Scientist: The surface this nanobody covers on antibiotic biosynthesis monooxygenase consists mainly of a strand and the helical residues beside it.

The target sequence is: MCKKDTTQLVCIAEFFALNGKEQELLAVLHSLMGPTHKEPGCLRYELNQDCDDPRRITFVEKWKDRDAFDQHCATSYIKNFFDHVRPTFVERFEVKLYWEVLS

The starting nanobody is: DVQLVESGGGLVQPGGSLRLSCAYSGSTYRVYAVDWYRQAPGKERELVAGIKEGGTNYADSTNYADSVKGRFTISRDSAKNTVYLQMNSLKPEDTAVYYCNAELRGEYYRGFYWGQGTQVTVSS

Computed backbone of the complex, before any changes:
Amino acid sequence: MCKKDTTQLVCIAEFFALNGKEQELLAVLHSLMGPTHKEPGCLRYELNQDCDDPRRITFVEKWKDRDAFDQHCATSYIKNFFDHVRPTFVERFEVKLYWEVLS
Amino acid sequence: DVQLVESGGGLVQPGGSLRLSCAYSGSTYRVYAVDWYRQAPGKERELVAGIKEGGTNYADSTNYADSVKGRFTISRDSAKNTVYLQMNSLKPEDTAVYYCNAELRGEYYRGFYWGQGTQVTVSS
Repeated sequence: MCKKDTTQLVCIAEFFALNGKEQELLAVLHSLMGPTHKEPGCLRYELNQDCDDPRRITFVEKWKDRDAFDQHCATSYIKNFFDHVRPTFVERFEVKLYWEVLS
Repeated sequence: DVQLVESGGGLVQPGGSLRLSCAYSGSTYRVYAVDWYRQAPGKERELVAGIKEGGTNYADSTNYADSVKGRFTISRDSAKNTVYLQMNSLKPEDTAVYYCNAELRGEYYRGFYWGQGTQVTVSS
């Protein structure tokens, strides 16, 4: 069990683009950054592309708490992405949540 | 690893029937939803039918594209880890590669996966 008292959540979201859709997926994911950075509970939201495989794209995220992450997932732009945009561009997607292990 | 495998495609005459299967394996996470999509040559992939977990003590919910309502039926056999698409009264415009897409969920996990597709051809 991760610690509860001071808990920030780390989220690693990995997308694997449909073949030939790498640039379009990257652009769409990039468009989520502006609105997300304005969310009060967003502490980190970094978009990354694998150095070897352009189809592999990640967000590395940090959220104030679970409620902040849940509110992010409930925003219209995140719902729209997963419901209407994802099927066109994404071959597979995984997100996992972690408690940060502090030094 | 998560695997989705479609089967049951083939060549059929107009008015005929086919049953597609989407078998899922390789995960301990809950399969929350399975959608069938289809893609004809030169066209965009389109949603055909979906089935979504209803929750505790609730039946699964289903939805259909207008073009297939009354002809196609989606169903799930959880004991076999399989979702079916029964396609009746098939028309030439139903010709496409059919793909299943599964959404898996856990308390700290969410995932979406495609199968590789199965060809359906409706021709006389």

Numbering runs sequentially along each chain, with no antibody scheme. How do the two meet?

Colleague: All structures and outcomes here are computed predictions, not measurements, and real binding may differ. The binder's CDR3 loop lies along the strand, where Y108, R110 and F112 pair their backbones with target L97, V95 and F93. Binder N101 hydrogen-bonds to target R86, and framework residues Y37 and W114 rest against target P87.

Scientist: The first trial combines E53F, Y109H and F112T. What happens?

Colleague: The predicted effect is positive, and this becomes the current lead. T112 gives up phenylalanine's contacts with target F82 and R86 but keeps the strand pairing and adds a hydrogen bond to the target's F93 backbone. H109 preserves tyrosine's contacts, and position 53 makes no lasting contact either way. Threonine's small, strand-friendly side chain may help, though no substitution is isolated.

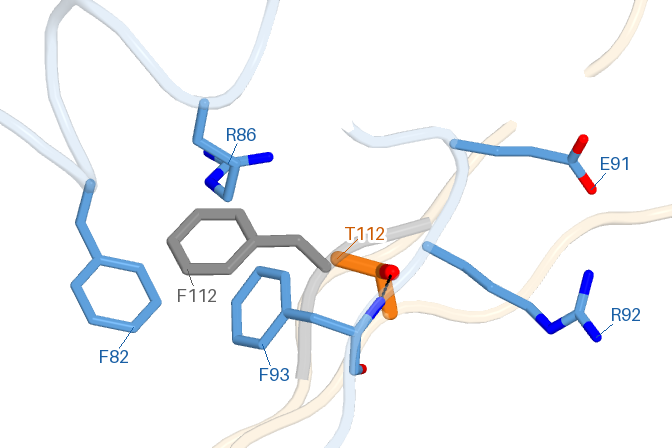
F112T beside target F82, R86 and F93, with the old side chain gray, the new one orange and target residues blue. Throughout, dashed lines are the polar contacts of just the one model drawn; the description keeps to bonds found in a majority of the models.

Scientist: What about E107T, H109I and G111S?

Colleague: That variant is far less likely to bind, by the model. In the current lead, E107 has a backbone hydrogen bond with target R66, H109 bonds to target E94, and G111 grazes the strand. The variant cannot be placed reliably, so its contacts offer no explanation.

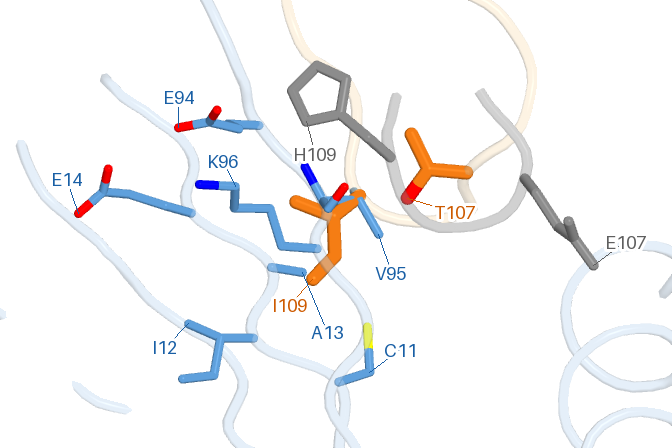
H109I and E107T laid onto the earlier pose, with target E14, E94 and K96.

Scientist: And H109L with R110W?

Colleague: The pair is predicted to be neutral, so the current lead stays. L109 still lies against target E94 and K96 but loses histidine's hydrogen bond. W110 keeps the backbone pairing and touches target F93 and V95, where arginine touches F82 and F93. Gains and losses may cancel.

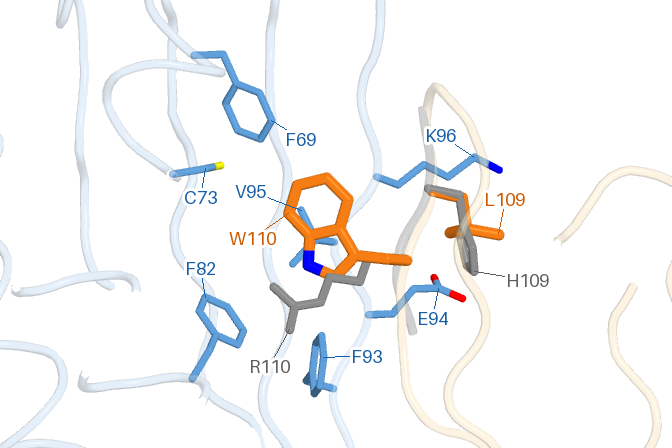
R110W and H109L with target F82, F93, E94, V95 and K96.

Scientist: How do Y108V, G111A and T112S fare?

Colleague: They are predicted to be strongly deleterious and are dropped. They remove the ring that covers target L97 and W99, enlarge the binder's glycine and trim the threonine next to target F93. No dependable pose emerges to show which change matters.

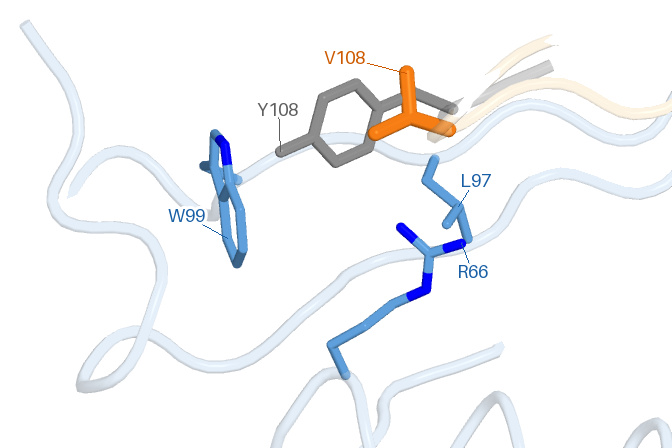
Y108V with target R66, L97 and W99.

Scientist: What comes of Y108H and G111N?

Colleague: This is a better predicted binder and becomes the current lead. H108 retains its pairing and packing with target L97 while letting go of W99. N111 rests against target E94, which glycine hardly reaches. Elsewhere, binder Y32 gains a hydrogen bond to target D83, and binder Y37 one to the target's P87 backbone, so some of the benefit may come from better seating on the helix.

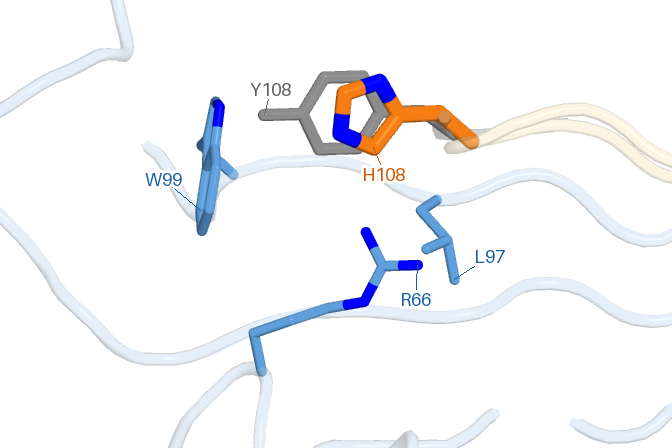
Y108H with target R66, L97 and W99.

Scientist: Next come Y32R and H109E.

Colleague: The predicted effect is strongly negative, with no trustworthy pose, and neither is kept. The tyrosine that bonds to target D83 is gone, and glutamate replaces the histidine that bonds to target E94. Repulsion between the two acids is plausible but unproven.

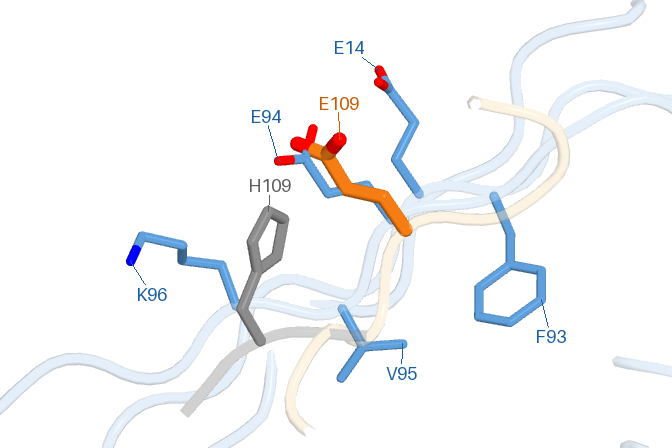
H109E laid onto the earlier pose, with target E94 and K96.

Scientist: What do Y32N and E103R do?

Colleague: They give a much poorer predicted binder, whose placement is uncertain. In the current lead, which stands, E103 forms a salt bridge with target R86 and touches F93. Arginine would set one positive charge against another, although replacing binder Y32 could also contribute.

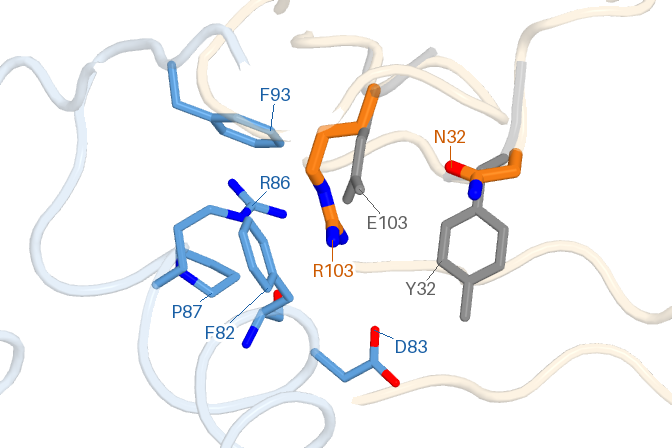
E103R and Y32N laid onto the earlier pose, with target D83, R86 and F93.

Scientist: Suppose H109L and R110W return, now alongside H108 and N111?

Colleague: Here they are predicted to be beneficial, and both join the current lead. L109 again keeps the packing without the hydrogen bond. W110 now lies against target C73, F82 and V95, a nonpolar patch suited to a large ring, whereas arginine offers only backbone pairing in this background. Binder D35 also gains a salt bridge with target R86. The same substitutions can evidently settle differently when their neighbours change.

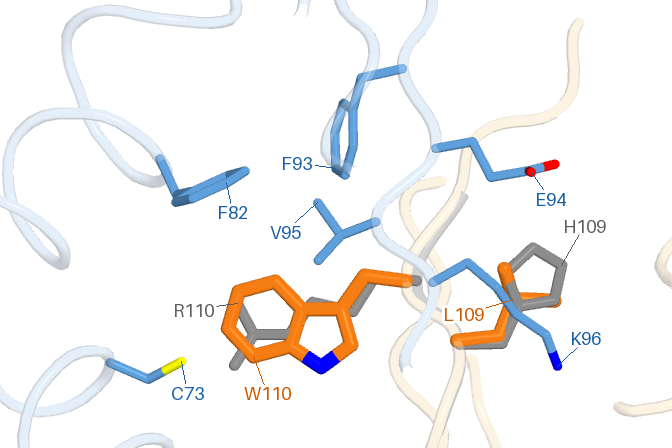
R110W and H109L with target C73, F82, E94, V95 and K96.

Scientist: How about E103Q and R105T?

Colleague: By the model, binding becomes much less likely, so the current lead is unchanged. Both substitutions remove a charge from a salt bridge, binder E103 with target R86 and binder R105 with target D83. That suggests charge pairing matters, but there is no reliable pose to confirm it.

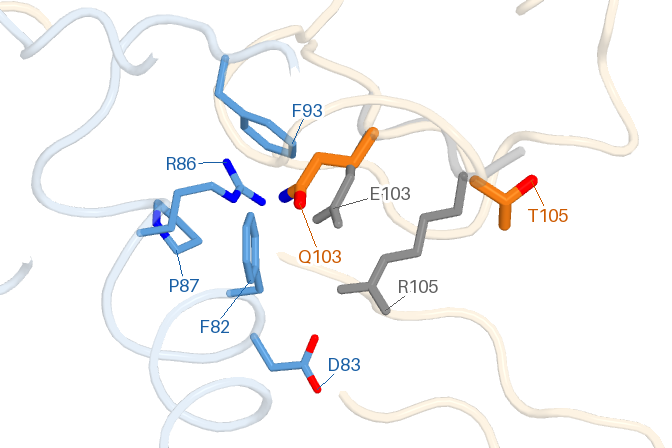
E103Q and R105T laid onto the earlier pose, with target D83 and R86.

Scientist: The next trial has D35Y and N111L.

Colleague: The predicted effect is about nil, and they are not carried forward. Y35 exchanges the salt bridge to target R86 for a hydrogen bond and adds contact with P87, while L111 only brushes the strand. Binder K52 takes over from R105 in the salt bridge to target D83, which may compensate.

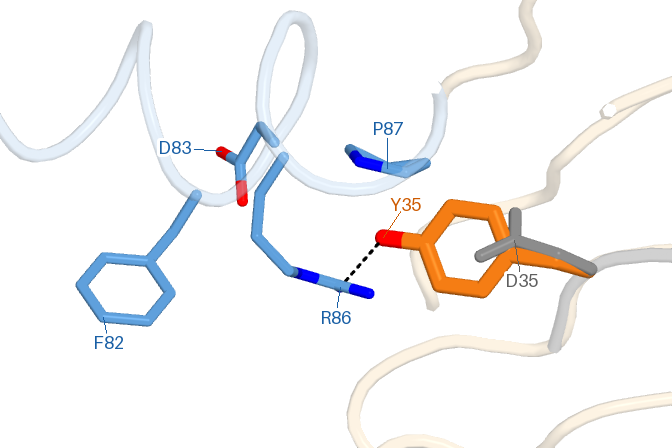
D35Y with target D83, R86 and P87.

Scientist: And Y32L, R105L and L109I?

Colleague: Together they are predicted to be highly deleterious and are set aside. Neither leucine holds on to the target, so a hydrogen bond and a salt bridge to its D83 disappear. Binder D35 and Y37 also lose their links to the helix. Since I109 keeps leucine's contacts, the lost polar partners seem the likelier cause.

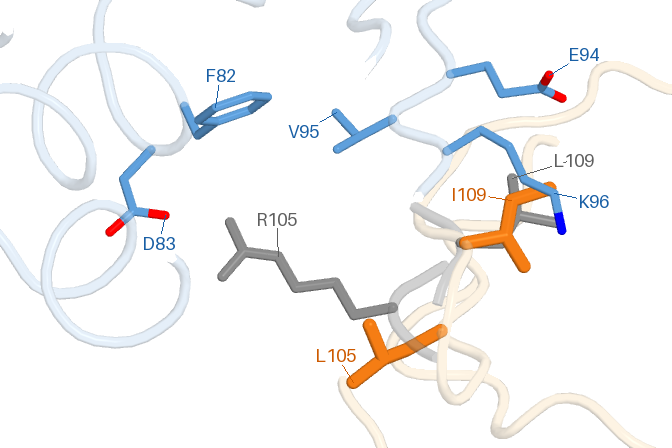
L109I and R105L with target D83, E94 and K96.

Scientist: What follows from L109G, N111T and T112I?

Colleague: A far poorer predicted binder, which leaves the current lead in place. G109 has no side chain to lay across target E94 and K96. T111 trades contact with target E94 for a hydrogen bond to the F93 backbone, while I112 touches target R92 and F93 but loses threonine's hydrogen bonds. The strand pairing probably suffers.

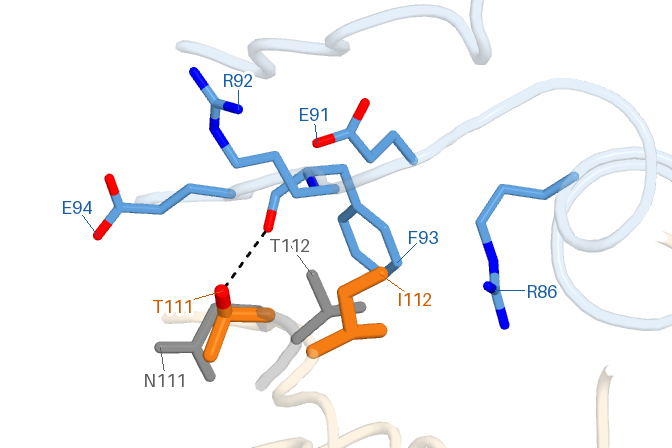
T112I and N111T with target R92, F93 and E94.

Scientist: What about Y32F with K52T?

Colleague: The predicted effect is negative, so neither stays. Lacking the hydroxyl, F32 cannot hydrogen-bond to target D83 and scarcely reaches it. The shorter T52 loses lysine's packing and its bond to that residue's backbone. This again points to polar contact with D83, without separating the substitutions.

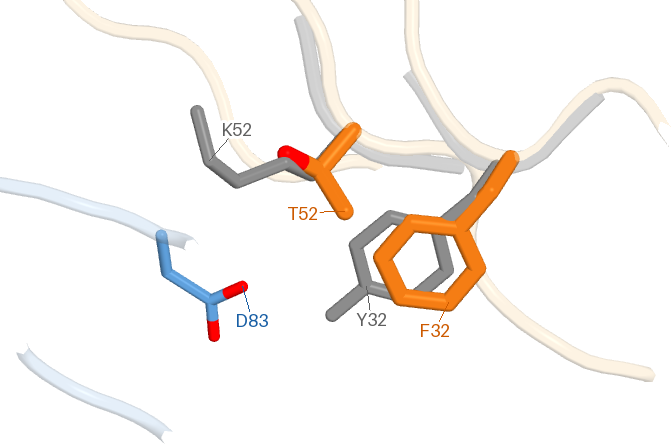
Y32F and K52T with target D83.

Scientist: How do L109Y and T112F turn out?

Colleague: The model makes this variant far less likely to bind, and it is discarded. Y109 only skims the strand. F112 keeps the backbone pairing and reaches target R86, but lacks threonine's extra hydrogen bond. The pose shifts, and binder Y32, D35 and Y37 lose bonds to the helix, perhaps because the rings are too bulky for the previous fit.

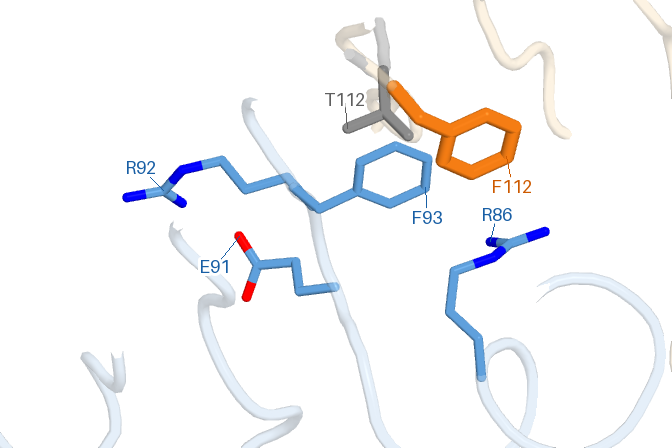
T112F with target R86, R92 and F93.

Scientist: Then K52D, W110L and T112Y?

Colleague: Their predicted effect is sharply negative, and the current lead holds. They put an acid near target D83, shrink the side chain covering target C73 and F82, and replace threonine with a ring. Any of these could hurt, and the pose is too uncertain to tell.

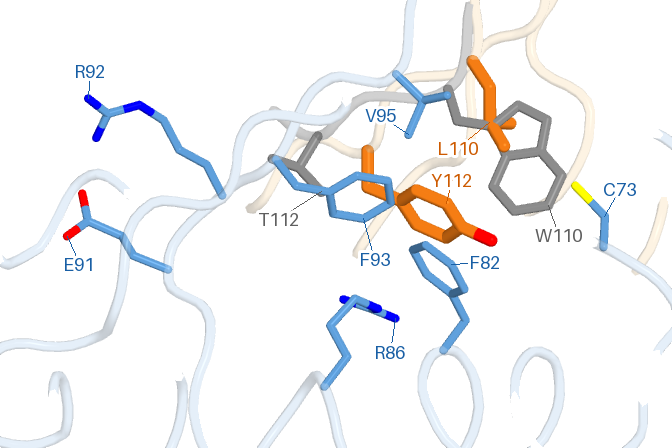
W110L and T112Y with target C73, F82, R86, F93 and V95.

Scientist: And K52D and W110L with N111A?

Colleague: This is also a much poorer predicted binder and is not adopted. D52 loses contact with target D83, possibly through repulsion. L110 keeps the backbone pairing but touches target F93 in place of the C73, F82 and V95 patch. A111 still meets target E94, while binder Y32, D35 and Y37 lose bonds to the helix.

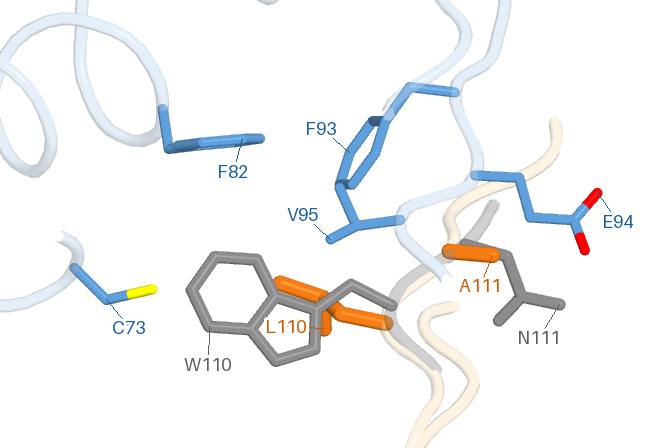
W110L and N111A with target C73, F82, F93, E94 and V95.

Scientist: What of Y32L, R105Y and L109Y?

Colleague: They are predicted to be severely deleterious and are left out. Partners of target D83 are replaced, and a ring takes leucine's place by target E94 and K96. With no credible pose, the cause remains open.

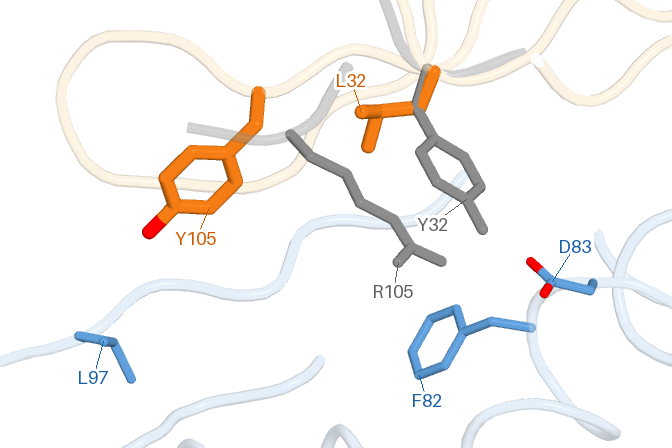
R105Y and Y32L laid onto the earlier pose, with target F82, D83 and L97.

Scientist: Which design comes out best overall?

Colleague: The one carrying E53F, Y108H, Y109L, R110W, G111N and F112T, a far better predicted binder than the start, with a confidently modelled interface.

Its sequence is: DVQLVESGGGLVQPGGSLRLSCAYSGSTYRVYAVDWYRQAPGKERELVAGIKFGGTNYADSTNYADSVKGRFTISRDSAKNTVYLQMNSLKPEDTAVYYCNAELRGEHLWNTYWGQGTQVTVSS

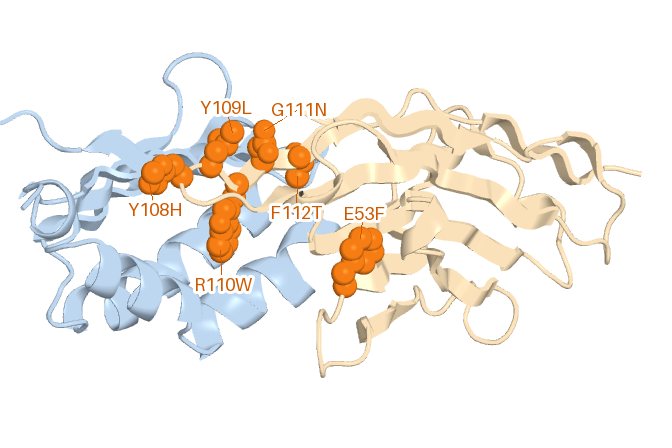
The whole final complex, with the target pale blue, the binder pale orange and side chains that differ from the start as orange spheres.

Scientist: So what does this target want from a binder?

Colleague: Along the strand, the predictions favor backbone pairing from binder positions 108, 110 and 112 to target L97, V95 and F93. They favor tryptophan at 110 when it can reach target C73 and F82, and a small hydrogen-bonding threonine at 112. Histidine at 108, leucine or histidine at 109 and asparagine at 111 fit alongside, though these preferences all come from combined substitutions.

On the helix, they favor polar, complementary partners: binder Y32, K52 and R105 around target D83, and binder E103 and D35 against target R86, with tyrosine apparently tolerated at 35. Combinations that strip those partners, bring like charges together, shrink W110, or put glycine at 109 or bulkier residues at 112 are predicted to bind less well. A neutral pair of substitutions can still be worth retrying once its neighbours change.